# Substitutions in an antibody Fv directed at a Leptospira coiled-coil protein

The target was a Leptospira protein annotated as a myotonic dystrophy protein kinase coiled coil domain-containing protein, possibly represented here by a single domain. The binding site spanned helices and adjoining loops in the N-terminal half of the sequence.

Target sequence: MNRERRGYPHEFKIESVKRYLENGRRAKYTADELGIPESTLREWRDKYMTEIKKETSPVTVKQGKKEFESILKEKEKRIQQLEEEVQILKKSIGIFTKDSRQK

Starting antibody Fv: VH: QVQLQESGGGLVQPRGSLKLSCAASGFTFSDYTMNWVRQAPGKGLEWVARIASKANNYATYYADSVRDRFTISRDDSQSMLYLQMNNLKTEDTGIYYCVRQNPPEGLLYWGQGTTLTVSS VL: DIQLTQSPSSLAVSAGEKVTMNCKSSQNLQSSSGSYLGFAWYRQKPGQSPKLLIYWVSTRASGVPDRFTGSGSGTDFTLTISSVQAEDLAVYYCKQNRPYVTFGGGTKLEIK

Co-folded model of the target and the binder:
Amino acid sequence: MNRERRGYPHEFKIESVKRYLENGRRAKYTADELGIPESTLREWRDKYMTEIKKETSPVTVKQGKKEFESILKEKEKRIQQLEEEVQILKKSIGIFTKDSRQK
Amino acid sequence: QVQLQESGGGLVQPRGSLKLSCAASGFTFSDYTMNWVRQAPGKGLEWVARIASKANNYATYYADSVRDRFTISRDDSQSMLYLQMNNLKTEDTGIYYCVRQNPPEGLLYWGQGTTLTVSS
Amino acid sequence: DIQLTQSPSSLAVSAGEKVTMNCKSSQNLQSSSGSYLGFAWYRQKPGQSPKLLIYWVSTRASGVPDRFTGSGSGTDFTLTISSVQAEDLAVYYCKQNRPYVTFGGGTKLEIK
């Protein structure tokens, strides 16, 4: 069978763990993204973390954090937009109910 | 030899439903993440959905254009991938490909496709 | 969302000519480690399914002829065919998977 006896290239294993670090140590998310078993990614993490720490710079960690913060900011803007839309709808409902009960 | 054969395409009216199937052979189906990719007539490729392997508890992911209307699923005992499509739109018209994801290559093995036409 | 923009949208060349086509991403696709995990090129001949040509920016998939070369970094990527053959008539797509799979709009190559 195509996969069963072929291991993954060493470079792919290393890059997979680096992606895990960039993704904020989210093993399930990263494994799903890469199409590999989560347990396999965790095994590679445990096996290769020392080698990766020798290579990894503070810039690499900071870059992953920046990407996450950008996504959070985008989601916060969307939440604010939806909250504003809900407030407009609530005011519209309140005007209709107020007119029916107020003088 | 890895083989993927899609089926179940056809002509459907808007707001209708259809279920696509993909029969897989030549590999241990349960070990692989599977994808659907579509292509509108004369247009480019659009990824639709992904379902993870058994090892990743069959986690599912969808493109925004199909979220809440399409459901990807699989039956590992029969080596089948499915795409249930509800509330179909004319924009959903196209060829639908069953694709096996293959680390590190990515979307490596593609079926021949099955055609969905959504028109009134 | 990461957008992939391919250029040109189409071109026509004579057999034996060298062609270059480009893919530009809206965001840097290189991992902080310098990796290009997930970036790939696909070829789709008329009436056929897409076929993987190049993955990791520059690695040829099994069975892909040496005339196909991928290169690039950051936001700018290139597929080069060193001596175009008649069988290279196809549409070529770039792809990325961060965080979800998206494809470029395609470059149609015609052979005069």

Residues are numbered sequentially along each chain, without an antibody numbering scheme. All structures and binding outcomes described here were predicted computationally, and none was measured.

In the starting model, heavy-chain CDR-H2 lay against target D32 and I36 to E38, while CDR-H3 covered target Y8, P9 and F12. Light-chain loops faced the target helix carrying E15, R19 and E22. Each mutant was made from the working design, the best sequence so far, and replaced it only if predicted to bind better.

## Heavy-chain T33L and N56I

This pair was a large loss for predicted binding. Heavy-chain N56, in CDR-H2, had hydrogen-bonded to target D32 and the backbone of I36 and E38 while resting against P37. Heavy-chain T33, in CDR-H1, had only grazed target G35. The mutant could not be placed reliably. Isoleucine's lack of hydrogen-bonding groups offered a likely explanation, although the substitutions were not separated.

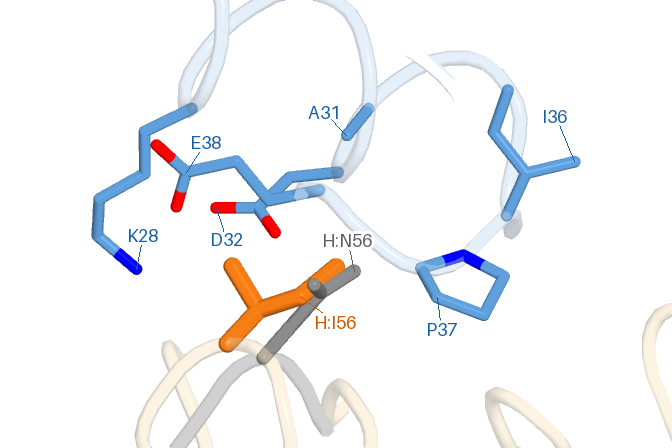
Heavy-chain N56I overlaid on the earlier pose, with the old side chain gray, the new one orange and target residues, including D32, I36, P37 and E38, blue. These views use one predicted model apiece and draw its polar contacts as dashes; the discussion ignores those that don't recur across predictions.

## Heavy-chain F27M and A52L

With these substitutions, the binder was predicted to hold the target less firmly. Heavy-chain position 27 made no lasting contact in either form. In CDR-H2, leucine pressed against target D32, which alanine had scarcely reached. Hydrogen bonds to the target backbone appeared elsewhere, but heavy-chain N56 lost its contacts with target P37 and E38, suggesting that added bulk had displaced the loop.

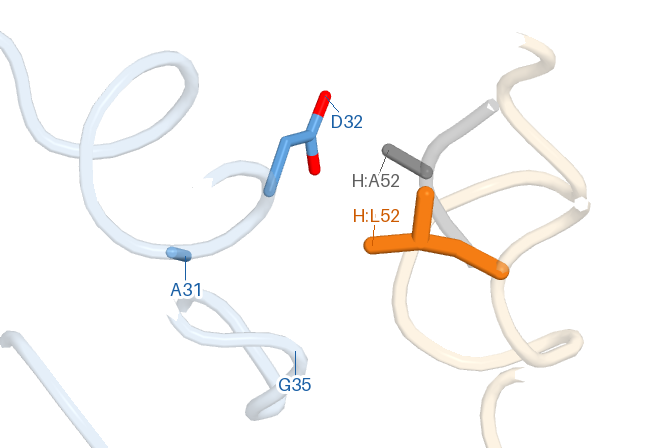
Heavy-chain A52L beside target A31, D32 and G35.

## Heavy-chain N56V

The sequence containing N56V bound far more loosely in the prediction, and no dependable binding arrangement emerged. Valine is close to asparagine in size but has no amide to bond with target D32 or the nearby backbone. This single substitution showed that the position was sensitive in its own right.

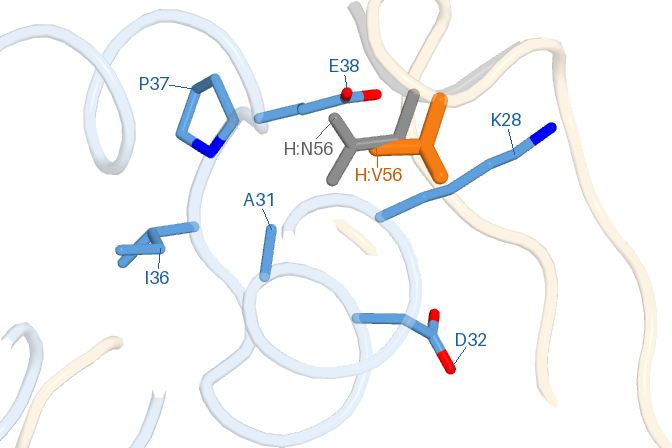
Heavy-chain N56V with target D32, I36, P37 and E38.

## Heavy-chain R50E and light-chain S33D

Together, these amounted to a large loss for computed binding. Heavy-chain R50 had lain at the edge of target D32 and E33, while light-chain S33 had hydrogen-bonded to target E15 and touched K18. The mutant's placement was uncertain. Both substitutions put negative charge near acidic target residues, so repulsion at either position was plausible.

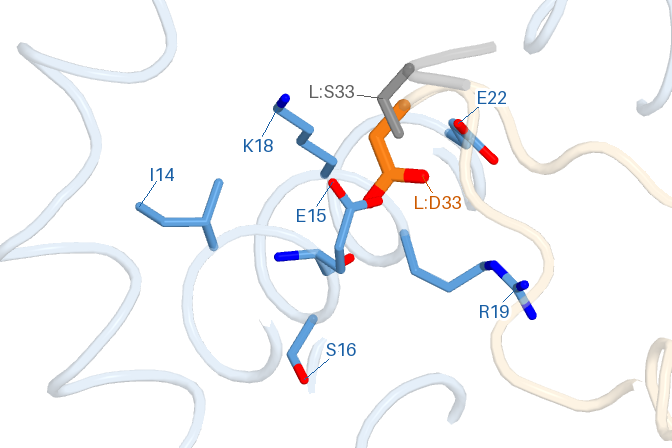
Light-chain S33D overlaid on the earlier pose, near target E15, K18, R19 and E22.

## Heavy-chain A52K

With A52K, the modelled binder held the target far less firmly. Alanine had just reached target D32, and a lysine might have formed a salt bridge there, yet no convincing complex resulted. Taken with the earlier leucine mutant, this suggested that space mattered more than complementary charge.

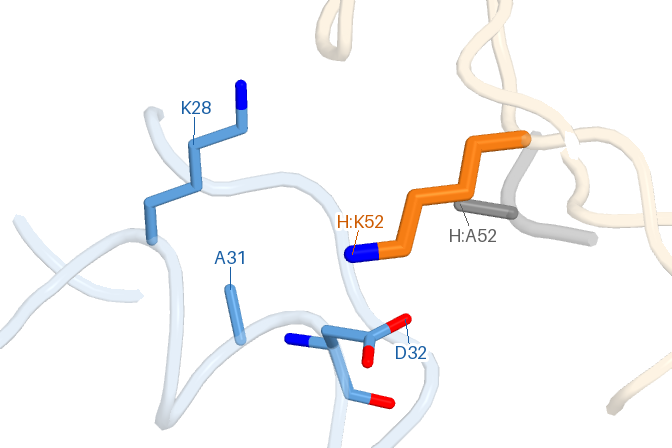
Heavy-chain A52K near target K28, A31 and D32.

## Heavy-chain R50K and A55G

The sequence containing both substitutions was predicted to bind more loosely. Lysine preserved arginine's charge and its marginal contact with target D32 and E33, but glycine lacked the methyl group that had rested on target P37. Heavy-chain N56 also slipped off that proline, and some light-chain contacts disappeared. Poorer packing around the proline was a possible cause, though neither substitution was tested alone.

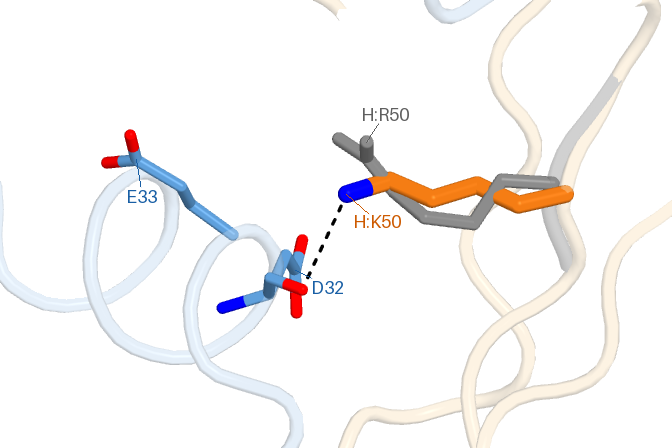
Heavy-chain R50K near target D32 and E33, with the old binder overlaid on the new pose.

## Heavy-chain P104K

By the model's account, P104K was a loss for binding. Lysine at this CDR-H3 position still lay against target P9 and F12. Light-chain S31 gained a hydrogen bond to target E22, while heavy-chain N56 lost contact with target P37. These changes did not clearly explain the result, although a charge may have suited the nonpolar patch poorly.

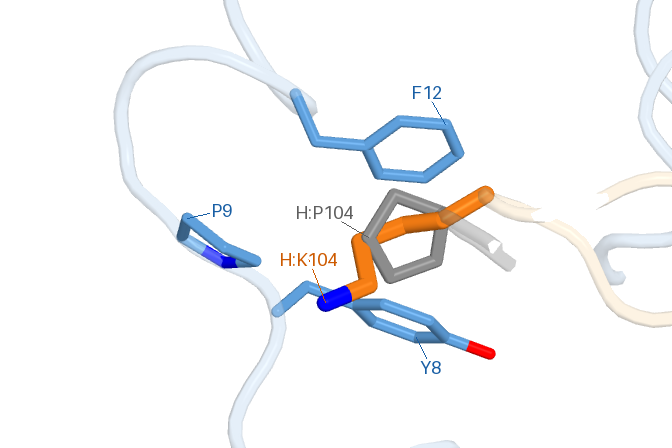
Heavy-chain P104K beside target Y8, P9 and F12.

## Heavy-chain N56F and Q101I

With this pair, the binder's predicted hold was far weaker, and its position became uncertain. Phenylalanine replaced the hydrogen-bonding amide beside target D32 with a bulky ring. Isoleucine replaced a CDR-H3 glutamine that had skimmed target E33 to G35. The outcome resembled that of N56V, leaving the contribution of Q101I unknown.

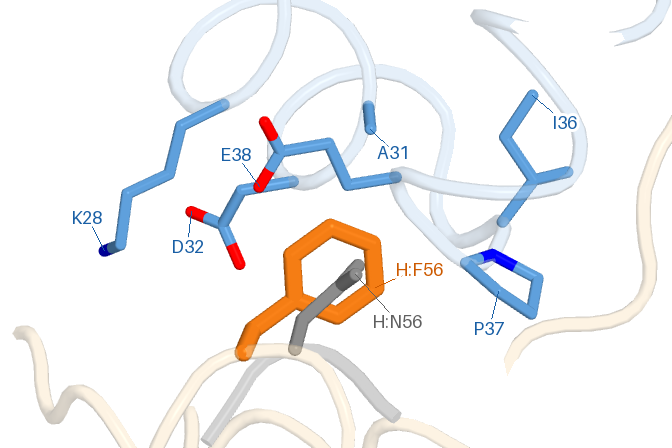
Heavy-chain N56F with target D32, I36, P37 and E38.

## Heavy-chain N56D

The sequence containing N56D was computed to bind far more loosely, with no well-defined complex. Aspartate has nearly the shape of asparagine, but its charged side chain cannot donate hydrogen bonds and would probably repel target D32. Shape alone therefore appeared insufficient here.

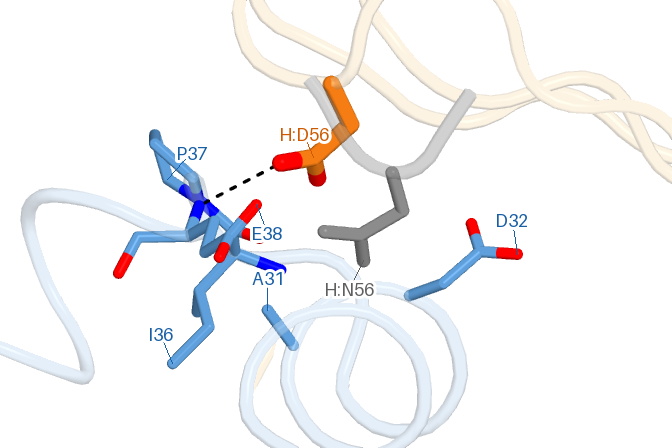
Heavy-chain N56D near target A31, D32 and I36 to E38.

## Heavy-chain P103A and light-chain S35N

This combination made little difference to predicted binding. Alanine in CDR-H3 kept proline's contacts with target Y8 and F12 but lost those with G35 and I36. Asparagine in CDR-L1 stayed against target E15 without serine's hydrogen bond. The lost contacts seemed dispensable in this setting, but the mutant was not retained.

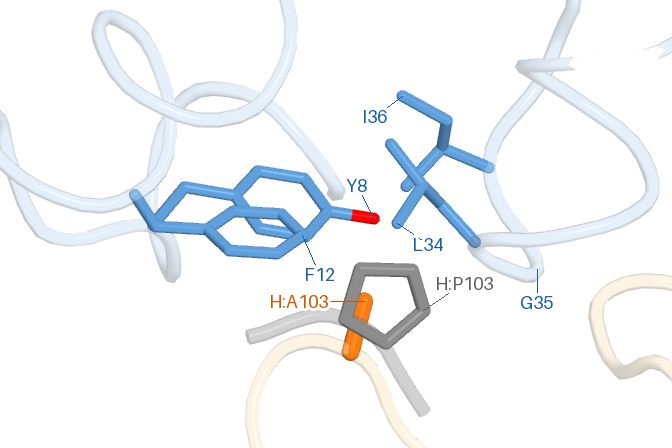
Heavy-chain P103A among target Y8, F12, G35 and I36.

## Heavy-chain P103W

With P103W, the binder was expected to hold the target less firmly. Proline had fitted among target Y8, F12, G35 and I36, whereas the mutant could not be positioned with confidence. Since alanine had been tolerated, tryptophan was probably too large, despite the hydrophobic surroundings.

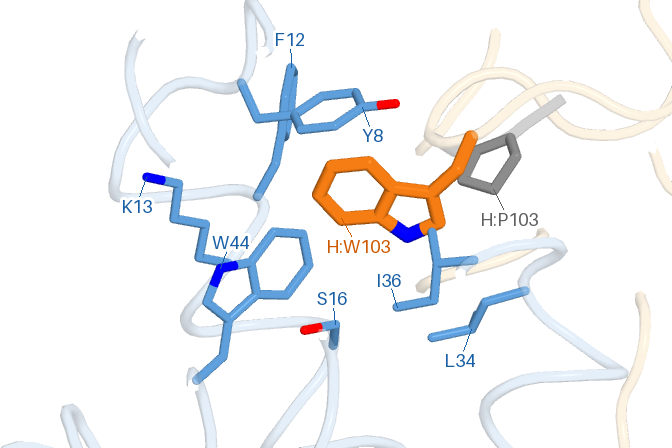
Heavy-chain P103W with target Y8, F12, L34, I36 and W44.

## Heavy-chain P104G and light-chain N97Q

The sequence containing this pair bound with essentially unchanged predicted tightness. Glycine gave up target P9 and only brushed F12, while the longer glutamine in CDR-L3 hydrogen-bonded to the backbone of target E33. Other contacts came and went. Gains may have offset losses, or both substitutions may have mattered little.

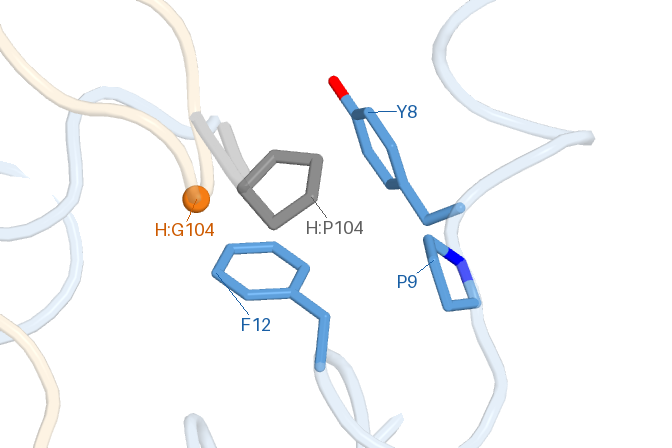
Heavy-chain P104G beside target Y8, P9 and F12.

## Light-chain S32A

In the prediction, S32A was roughly neutral for binding. This CDR-L1 serine had hydrogen-bonded to target E22 through both side chain and backbone, whereas alanine hardly reached it. Those bonds apparently contributed little, as is common where water can take their place.

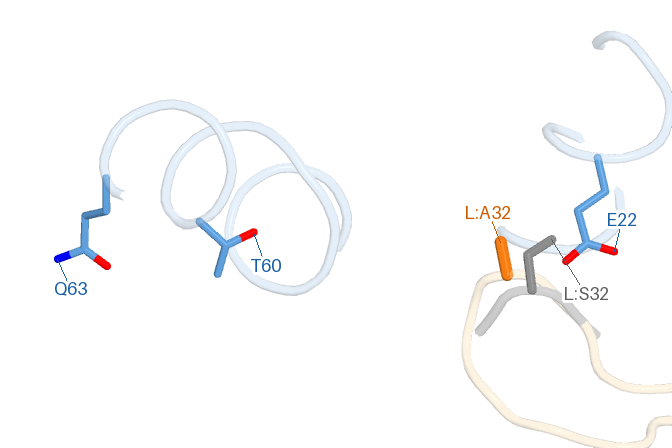
Light-chain S32A near target E22, T60 and Q63.

## Light-chain S31N

With S31N, the modelled binder held the target about as firmly as before. Serine had made glancing contact with target E15 and E22, and asparagine did likewise with E22 and T60. The backbone of light-chain P99 gained a hydrogen bond to target Y29, while light-chain S32 and S35 lost contacts. The starting sequence remained the working design.

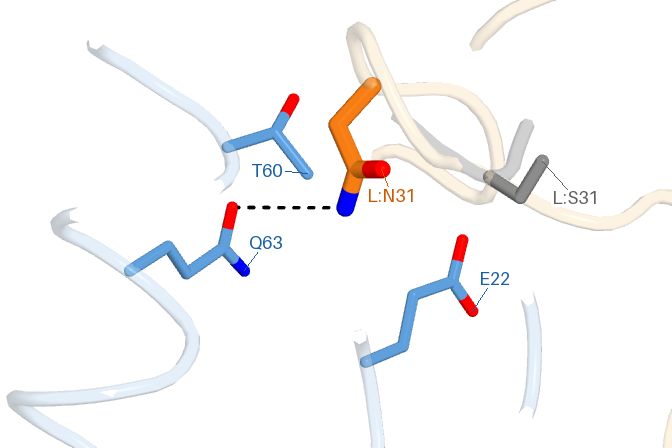
Light-chain S31N near target E22, T60 and Q63, with the old binder overlaid on the new pose.

## Heavy-chain R100Q

The sequence containing R100Q was predicted to bind more tightly and became the working design. Neither residue, at the base of CDR-H3, made consistent contact with the target, so direct contacts did not explain the gain. Removing the charge may have altered how the loop was supported.

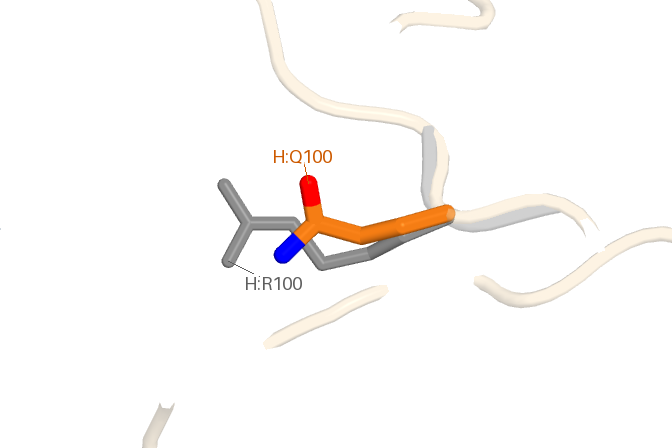
Heavy-chain R100Q, with the old binder overlaid on the new pose and no target residue close enough to draw.

## Heavy-chain N56S and light-chain R98P

This pair was a large loss for modelled binding, and no reliable arrangement remained. Serine was probably too short to reproduce the asparagine's hydrogen bonds around target D32. Light-chain R98, in CDR-L3, had formed a salt bridge with target E22 despite lying against the like-charged target R19. Proline removed that charge and may have distorted the loop, so either substitution could have been responsible.

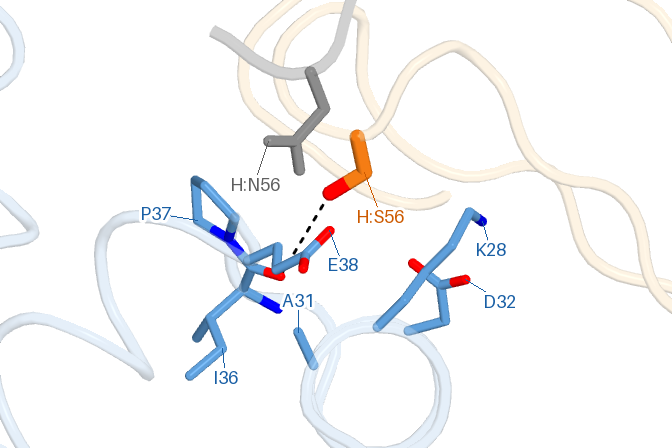
Heavy-chain N56S with target K28, D32, I36, P37 and E38.

## Light-chain S31L and P99L

With both leucines, the binder was predicted to hold the target more firmly, and they joined heavy-chain R100Q in the working design. Light-chain L31 lay against target E22 in place of serine's hydrogen bond. Light-chain L99 settled against target Y29, D32 and E33, where proline had made only slight contact. The binder shifted, and light-chain S32 lost its backbone bond to target E22. Broader packing probably helped, since even acidic side chains offer nonpolar carbon surfaces, but neither leucine could be credited alone.

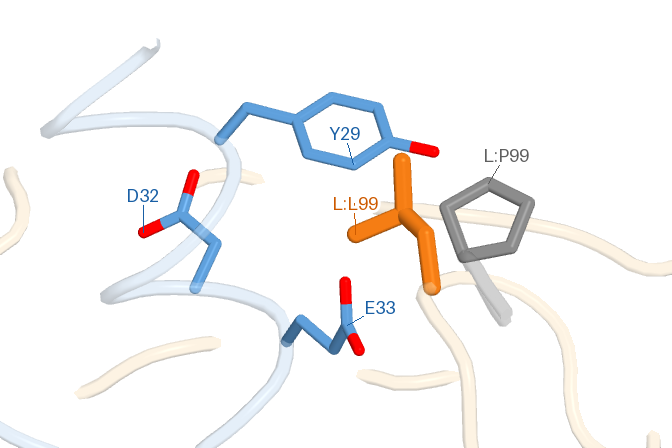
Light-chain P99L beside target Y29, D32 and E33.

## Heavy-chain Y32F

The sequence containing Y32F bound with about the same computed tightness and was not carried forward. Both rings at this CDR-H1 position only grazed target R3, suggesting little role for the hydroxyl. Light-chain S35 lost its hydrogen bond to target E15, again without evident cost.

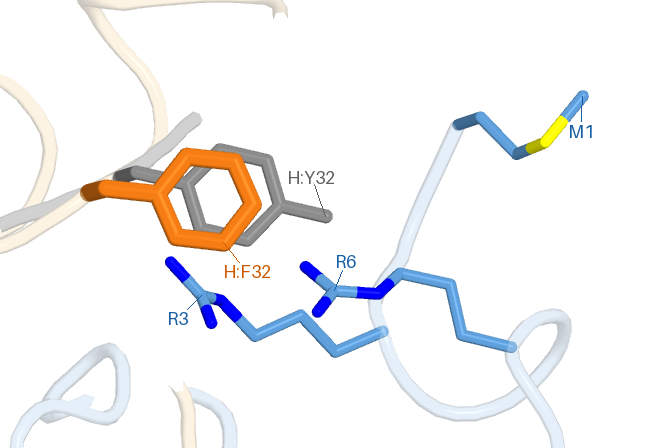
Heavy-chain Y32F near target M1, R3 and R6.

## The final design and the target's preferences

The best design combined heavy-chain R100Q with light-chain S31L and P99L. Its predicted binding was far better than that of the starting Fv, although confidence in the interface was only moderate.

Final sequence: VH: QVQLQESGGGLVQPRGSLKLSCAASGFTFSDYTMNWVRQAPGKGLEWVARIASKANNYATYYADSVRDRFTISRDDSQSMLYLQMNNLKTEDTGIYYCVQQNPPEGLLYWGQGTTLTVSS VL: DIQLTQSPSSLAVSAGEKVTMNCKSSQNLQLSSGSYLGFAWYRQKPGQSPKLLIYWVSTRASGVPDRFTGSGSGTDFTLTISSVQAEDLAVYYCKQNRLYVTFGGGTKLEIK

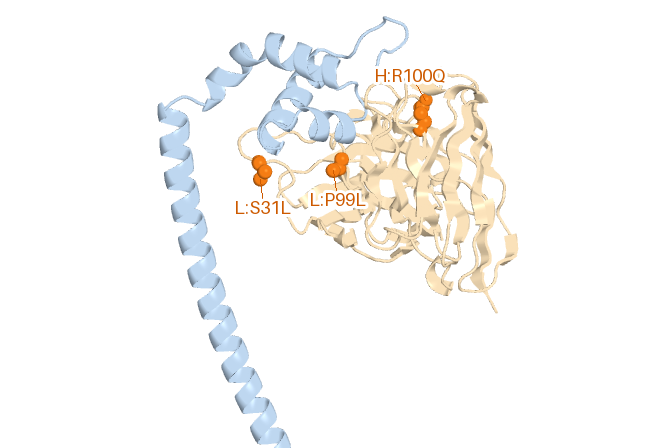
The final complex, with the target pale blue, the binder pale orange and side chains that differ from the start shown as orange spheres.

The predictions most consistently favored asparagine at heavy-chain 56, bonding to target D32 and the backbone of I36 and E38. Every mutant replacing it fared far worse. Around it, they favored keeping small alanines at heavy-chain 52 and 55, while the unvaried heavy-chain Y61 also bonded to target D32. The nonpolar patch around target F12 suited compact residues at heavy-chain 103 and 104, alongside light-chain L37 and W56, which were never substituted.

The predictions also favored glutamine over arginine at heavy-chain 100, and paired leucines at light-chain 31 and 99 to cover target E22, Y29, D32 and E33. Hydrogen bonds from light-chain S32 and S35 appeared optional. The changes to avoid were bulk at heavy-chain 52 or 103, lysine at heavy-chain 104 and, most likely, new negative charge facing target E15, D32 or E33.